The target was a BolA family transcriptional regulator.

Target sequence: MIEFLEIRGMIQRLIPGARVEVSDMTGTGDHFEILVVSKAFEGKPLMEQHKMVFAALEDEMKDRIHAVKLKTKVK

Starting nanobody, numbered sequentially along the chain: DVQLVESGGGLVQPGGSLRLSCAASGFTFSDYQMGWFRQAPGKEREFIGAIFAGSGSAFYAISEKGRFTISRDNSKNTLYLQMNSLRPEDTAVYYCAKFPLDTIGPASFADYWGQGTLVTVSS

All structures and mutation effects described here were predicted by computer, not measured.

## Trial 1: Binder Asp31 and Ile104

Valine in place of Asp31 in CDR1, with methionine in place of Ile104 in CDR3: a probable impairment of binding. Neither the starting nanobody nor this variant could be placed reliably on the target, so contacts offered no explanation. The starting sequence remained the working design.

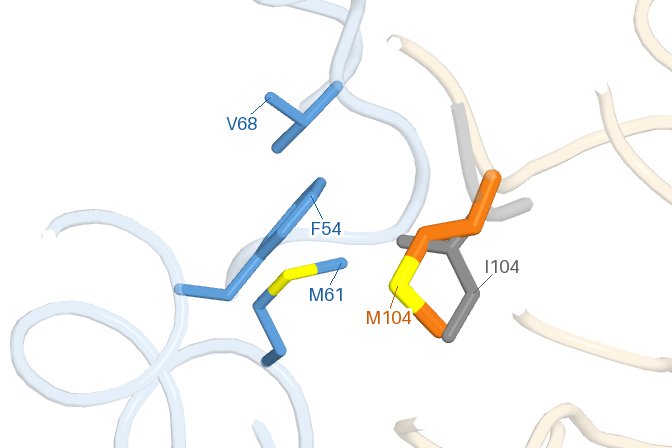
Methionine (orange) in place of binder Ile104 (gray), with target Phe54, Met61 and Val68 (blue). Only one of the repeated predictions is pictured each time, with dashes for its possible hydrogen bonds; the description keeps to bonds found in a majority of the models.

## Trial 2: Binder Ala58 and Phe109

With proline in place of Ala58 in CDR2 and isoleucine in place of Phe109 in CDR3, the nanobody was predicted to bind less strongly. Its position on the target was still uncertain, leaving the cause unknown, and both mutations were dropped.

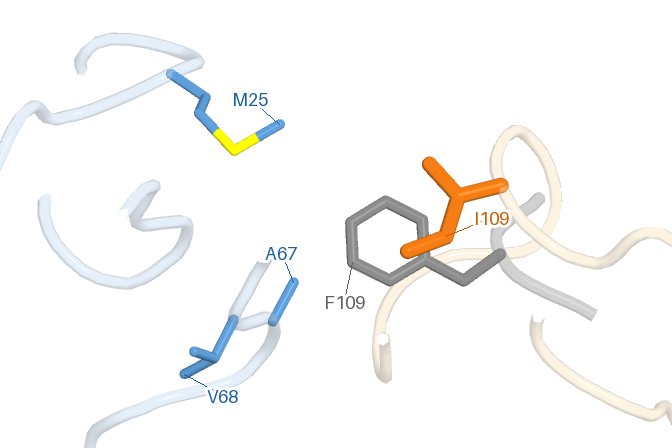
Isoleucine in place of binder Phe109, with target Met25, Ala67 and Val68.

## Trial 3: Binder Thr103

As far as predicted binding went, alanine in place of Thr103 in CDR3 was highly beneficial. A well-defined complex emerged, with Ala103 resting against Lys69 on a target strand. Threonine branches at its beta carbon, right beside the backbone, so removing that bulk may have let the loop settle along the strand. Ala103 entered the working design.

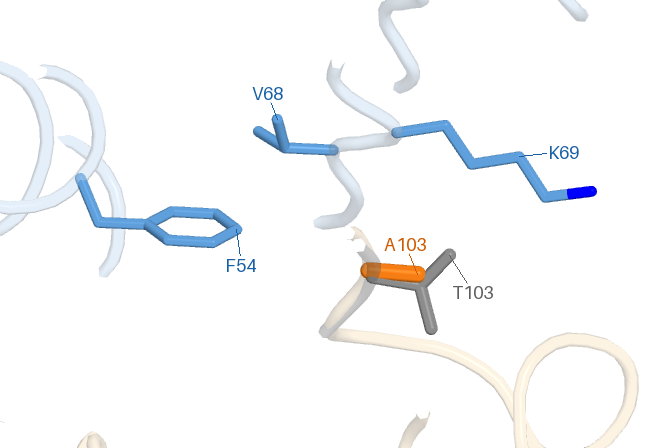
Alanine in place of binder Thr103, with target Phe54, Val68 and Lys69.

## Trial 4: Binder Phe52 and Phe59

Modeling suggested that asparagine in place of Phe52 and isoleucine in place of Phe59, both in CDR2, greatly loosened binding relative to the working design. The rings had covered a helical patch, Phe52 meeting target Phe54, Glu58 and Met61, and Phe59 meeting target Met61 and Lys62. Without them, no dependable binding position remained. Lost nonpolar coverage was a plausible cause, though neither mutation could be singled out. Both were discarded.

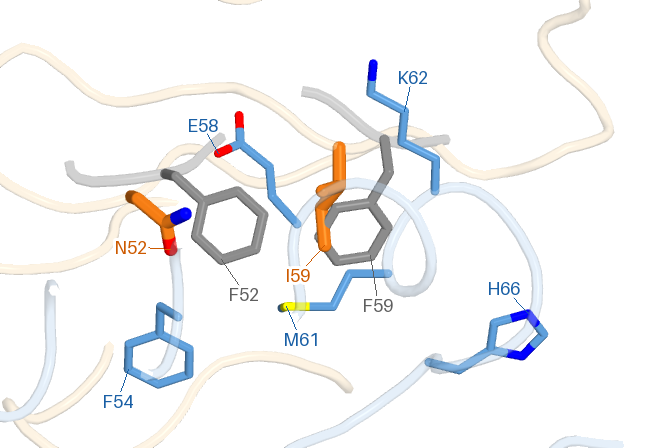
Asparagine and isoleucine in place of binder Phe52 and Phe59, with target Phe54, Glu58, Met61 and Lys62.

## Trial 5: Binder Pro106 and Phe109

In terms of computed binding, valine in place of Pro106 with glutamate in place of Phe109 was a large step backward. In CDR3, Pro106 had touched target Ala67, while Phe109 had spanned target Met25, Ala67 and Lys69. The variant's placement became unreliable. Burying a charge on this largely nonpolar patch, or losing proline's rigidity, could have been responsible. Neither mutation was kept.

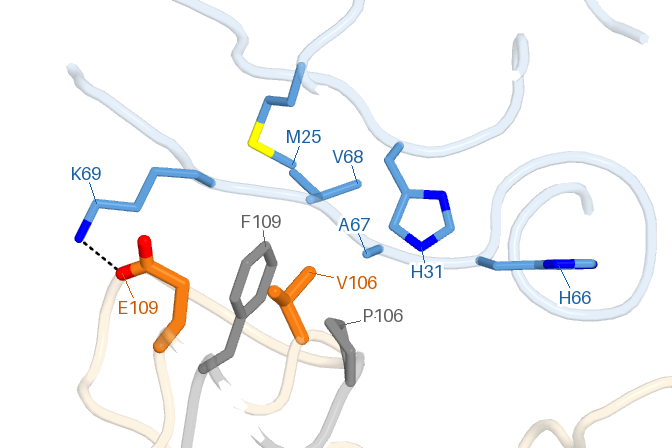
Valine and glutamate in place of binder Pro106 and Phe109, with target Met25, Ala67 and Lys69.

## Trial 6: Binder Ala58 and Leu101

Threonine in place of Ala58, with serine in place of Leu101 in CDR3: a large predicted improvement. Position 58 only grazed target Lys62, before and after. Leu101 had hydrogen-bonded to target His50 through its backbone; the smaller, polar serine also bonded to His50 and nestled against target Met47.

Elsewhere, binder Asp31 gained a salt bridge to target Lys51, and binder Phe59 and Asp102 reached target His66 and His50, respectively, while Ala103 eased away from target Lys69. The contacts pointed toward serine allowing a closer fit to the helix, but neither mutation was tested alone. Both were carried forward.

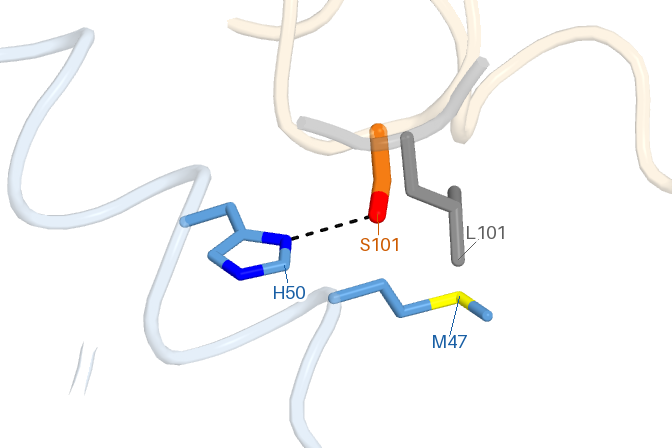
Serine in place of binder Leu101, with target Met47 and His50.

## Trial 7: Binder Ala103

Given glutamate in place of Ala103, the nanobody was expected to bind less strongly. Alanine had only brushed target Phe54, Val68 and Lys69. Glutamate lay against that lysine without forming a salt bridge, and binder Pro106 lost contact with target Ala67. The longer side chain may have displaced the loop with little electrostatic return. Alanine stayed.

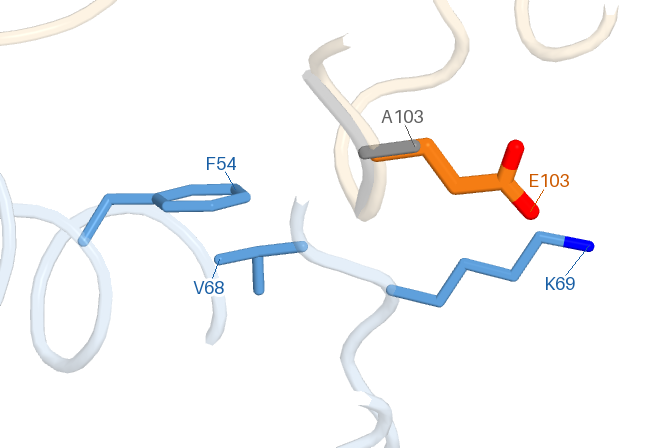
Glutamate in place of binder Ala103, with target Phe54, Val68 and Lys69.

## Trial 8: Binder Ile104 and Pro106

For predicted binding, valine in place of Ile104 with arginine in place of Pro106 was beneficial. Valine preserved the contact with target Phe54 and the main-chain hydrogen bond to Val68, and also met Met61. Arginine retained proline's contact with target Ala67 while reaching target His31, lying against it and hydrogen-bonding to it.

Binder Asp102 also gained a salt bridge to target Lys69, which Ala103 again contacted. CDR3 seemed better seated overall, although the credit could not be divided. Both mutations joined the working design.

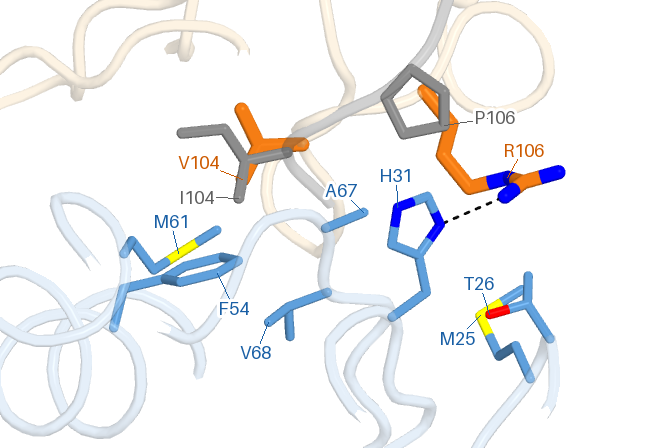
Valine and arginine in place of binder Ile104 and Pro106, with target His31, Phe54, Met61, Ala67 and Val68.

## Trial 9: Binder Ser101 and Ala103

The modeled complex suggested that phenylalanine in place of Ser101 and threonine in place of Ala103 loosened binding sharply. The ring touched target Leu46, Met47 and His50 but lacked serine's hydrogen bond to His50, while threonine still met target Lys69. Binder Asp102 and framework residue Ile62 lost their packing against target Leu70 and His66, respectively, and Arg106 lost its hydrogen bond to target His31. Added bulk at either site may have shifted the nanobody. The pair was rejected.

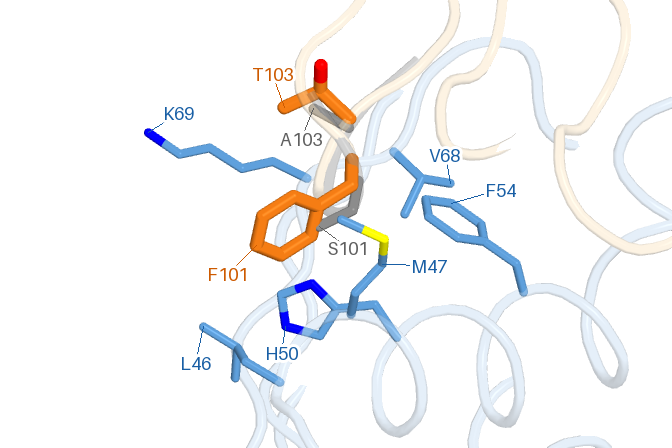
Phenylalanine and threonine in place of binder Ser101 and Ala103, with target Leu46, Met47, His50 and Lys69.

## Trial 10: Binder Ser55 and Ala103

Tyrosine in place of Ser55 in CDR2, with glutamine in place of Ala103, was a step backward in predicted binding. Serine had hydrogen-bonded to target Glu58; tyrosine made a backbone hydrogen bond there and lay across target Ala55, Glu58 and Asp59. Binder Ser57 added a backbone bond to Glu58, and Phe59 regained target His66.

Glutamine still touched target Lys69, but binder Asp102 lost its salt bridge to that lysine, and Phe109 left target Val68. Losses along the strand may have outweighed the new contacts. Neither mutation was retained.

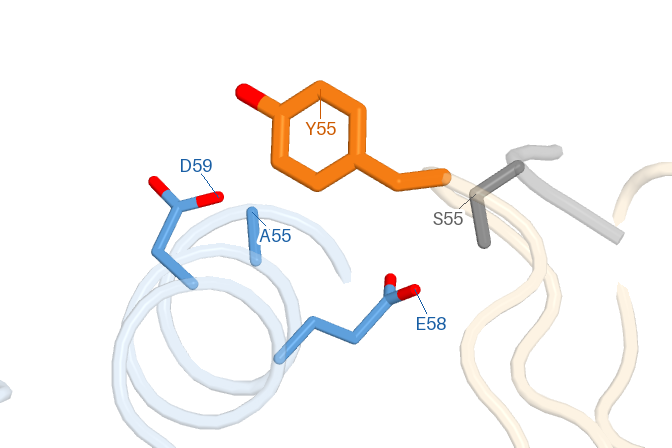
Tyrosine in place of binder Ser55, with target Ala55, Glu58 and Asp59.

## Trial 11: Binder Ala103

Isoleucine in place of Ala103: a severe predicted impairment. Like alanine, it contacted target Lys69, but binder Asp102 no longer rested against target Leu70, and Phe109 lost target Met25 and Val68. Isoleucine shares threonine's beta branch, strengthening the inference that bulk near this part of the backbone disturbed the loop's fit. The working design kept alanine.

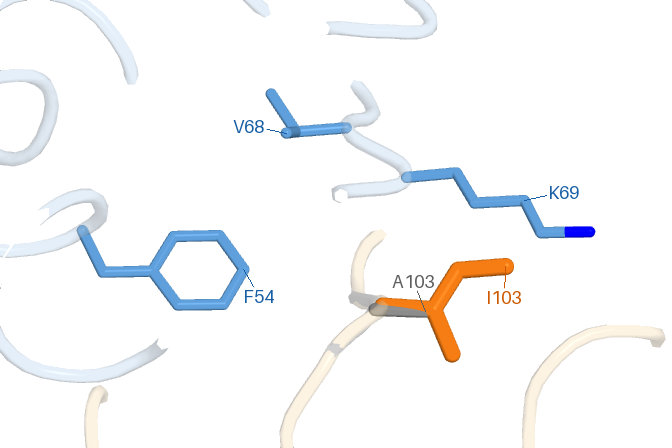
Isoleucine in place of binder Ala103, with target Phe54, Val68 and Lys69.

## Trial 12: Binder Asp31 and Phe52

With phenylalanine in place of Asp31 and methionine in place of Phe52, the nanobody was predicted to bind about as strongly. Binder position 31 touched target Met47 either way. Methionine held on to target Phe54 and Met61 but not Glu58, and binder Arg106 picked up target Met25. A flexible nonpolar chain apparently could stand in for the ring, unless the mutations offset each other. The working design was unchanged.

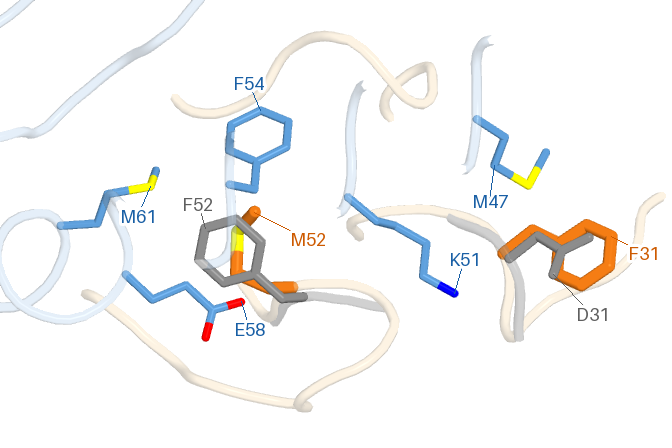
Phenylalanine and methionine in place of binder Asp31 and Phe52, with target Met47, Phe54, Glu58 and Met61.

## Trial 13: Binder Phe52 and Asp102

As far as computed binding went, leucine in place of Phe52 with glutamate in place of Asp102 was neutral. Leucine matched the ring's contacts with target Phe54, Glu58 and Met61. In CDR3, glutamate kept the contacts with target His50 and Leu70 and the main-chain hydrogen bond to Leu70, but parted from Lys69, salt bridge included. That bridge therefore looked dispensable in this pairing. Neither mutation was adopted.

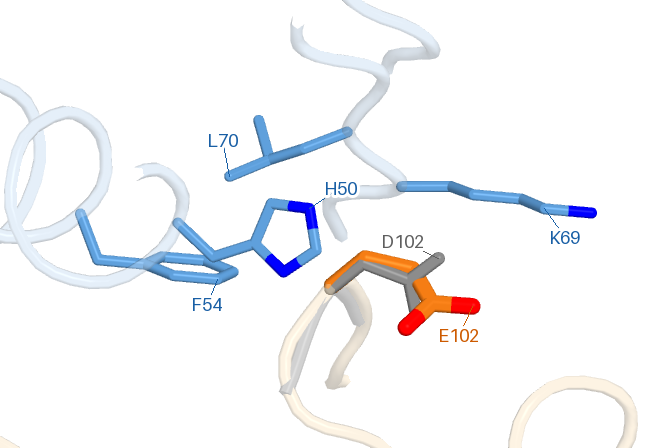
Glutamate in place of binder Asp102, with target His50, Lys69 and Leu70.

## Trial 14: Binder Phe59

The modeled complex indicated that alanine in place of Phe59 greatly weakened binding. Alanine still touched target Met61 but fell short of Lys62. Binder Ile62 also lost target His66, and Arg106 its hydrogen bond to target His31. This lone mutation suggested that the large ring both covered the helix and steadied the wider interface. Phe59 was retained.

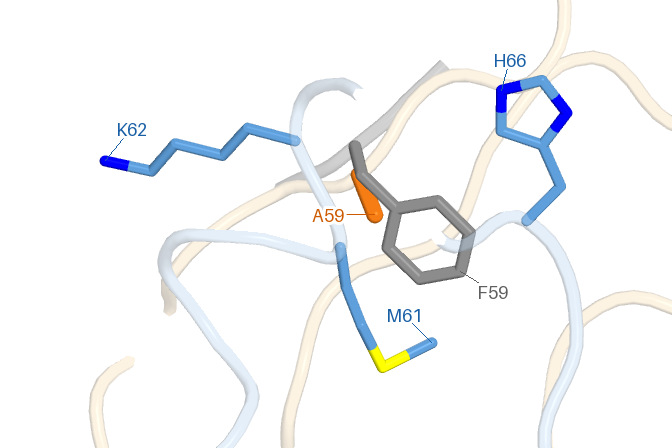
Alanine in place of binder Phe59, with target Met61, Lys62 and His66.

## Trial 15: Binder Phe52 and Phe109

In terms of predicted binding, tyrosine in place of Phe52 with methionine in place of Phe109 was a major step backward. Tyrosine kept target Phe54 and Glu58 but lost Met61; methionine kept target Met25, Ala67 and Val68 but lost Lys69. Although binder Phe59 gained target His66, Ala103 separated from Lys69 and Arg106 stopped hydrogen-bonding to target His31. Either the added hydroxyl near a nonpolar patch or the missing ring at 109 could have contributed. Both mutations were set aside.

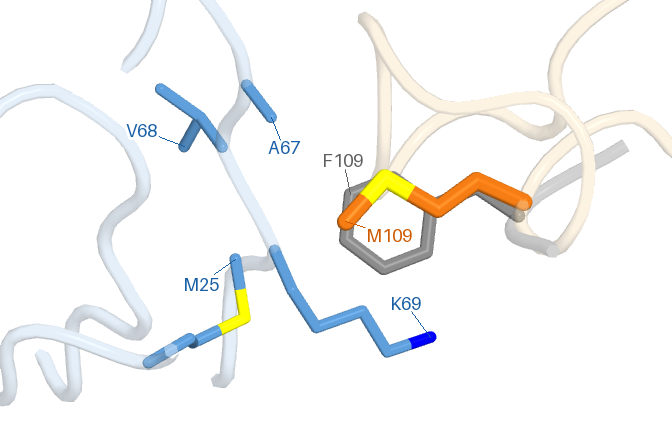
Methionine in place of binder Phe109, with target Met25, Ala67, Val68 and Lys69.

## Trial 16: Binder Ser101 and Gly105

Aspartate in place of Ser101, with proline in place of Gly105 in CDR3: a large computed impairment. Serine had engaged target Met47 and His50, while glycine had skimmed target His66 and Ala67. The variant gave no trustworthy complex to inspect. A charge beside Met47 may have been costly, or proline may have blocked a backbone shape open to glycine. Neither was carried forward.

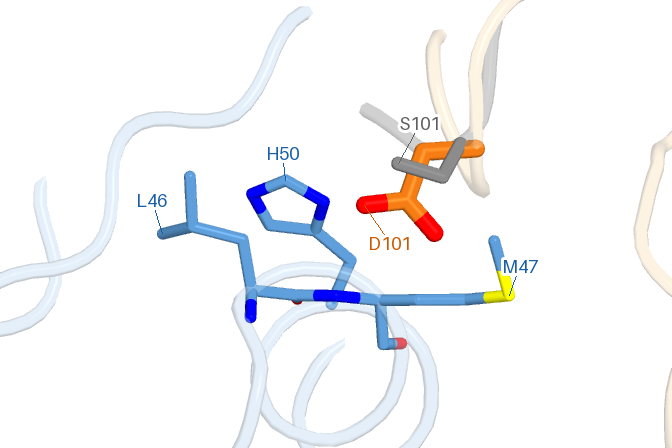
Aspartate in place of binder Ser101, overlaid on the working design's pose, with target Leu46, Met47 and His50.

## Trial 17: Binder Phe52 and Arg106

With leucine in place of both Phe52 and Arg106, the nanobody was expected to bind roughly as strongly. Leu52 kept target Phe54 and Glu58 but not Met61. Leu106 still lay against target His31 and Ala67, without arginine's hydrogen bond, suggesting that covering this surface mattered more than the bond. The working design stood.

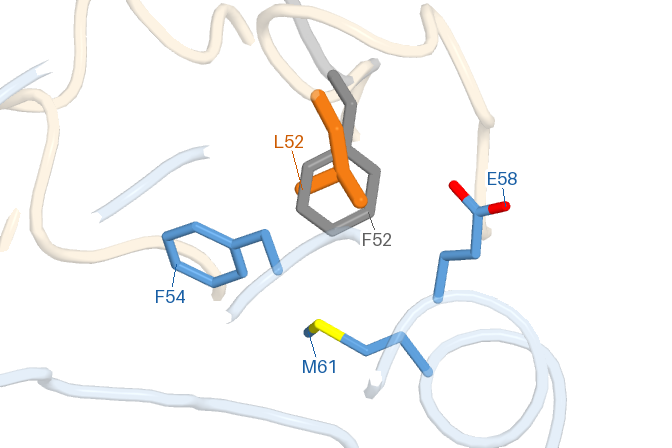
Leucine in place of binder Phe52, with target Phe54, Glu58 and Met61.

## What the predictions favored

The best design came from trial 8 and was predicted to bind far better than the start, with a well-defined interface. It carried threonine in place of Ala58, serine in place of Leu101, alanine in place of Thr103, valine in place of Ile104 and arginine in place of Pro106.

Final sequence: DVQLVESGGGLVQPGGSLRLSCAASGFTFSDYQMGWFRQAPGKEREFIGAIFAGSGSTFYAISEKGRFTISRDNSKNTLYLQMNSLRPEDTAVYYCAKFPSDAVGRASFADYWGQGTLVTVSS

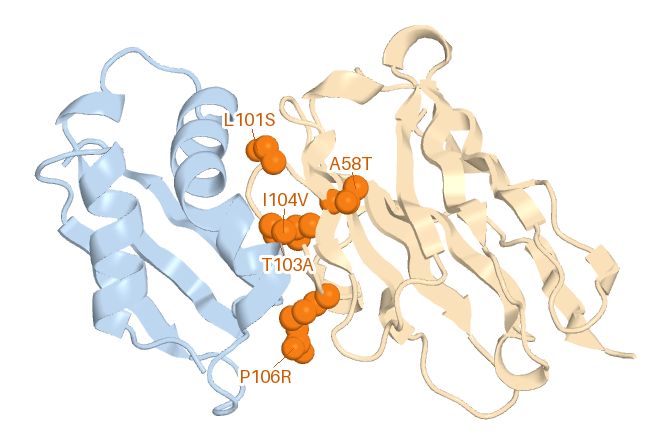
The final complex, with the target pale blue, the binder pale orange and mutated side chains as orange spheres.

The predictions favored a CDR3 running along the target's strand, with binder positions 102 and 104 bonded backbone to backbone with target Leu70 and Val68. Between them, alanine at 103 was the clearest preference. The best combination also had small, polar serine at 101 beside target Met47 and His50, valine at 104 against target Phe54 and Met61, and a side chain at 106 long enough to reach target His31.

Around that loop, the predictions favored nonpolar coverage: binder Phe59 over target Met61 and Lys62, binder Phe109 over target Met25 and the strand, and phenylalanine, leucine or methionine at 52 against target Phe54. Binder Ser55 and Ser57 supplied hydrogen bonds to target Glu58.

The changes most clearly disfavored were larger residues at 103, especially beta-branched ones, and shrinking Phe59 to alanine. Paired mutations gave less certain warnings against polar groups at 52, bulk or negative charge at 101, proline at 105 and removing the ring at 109.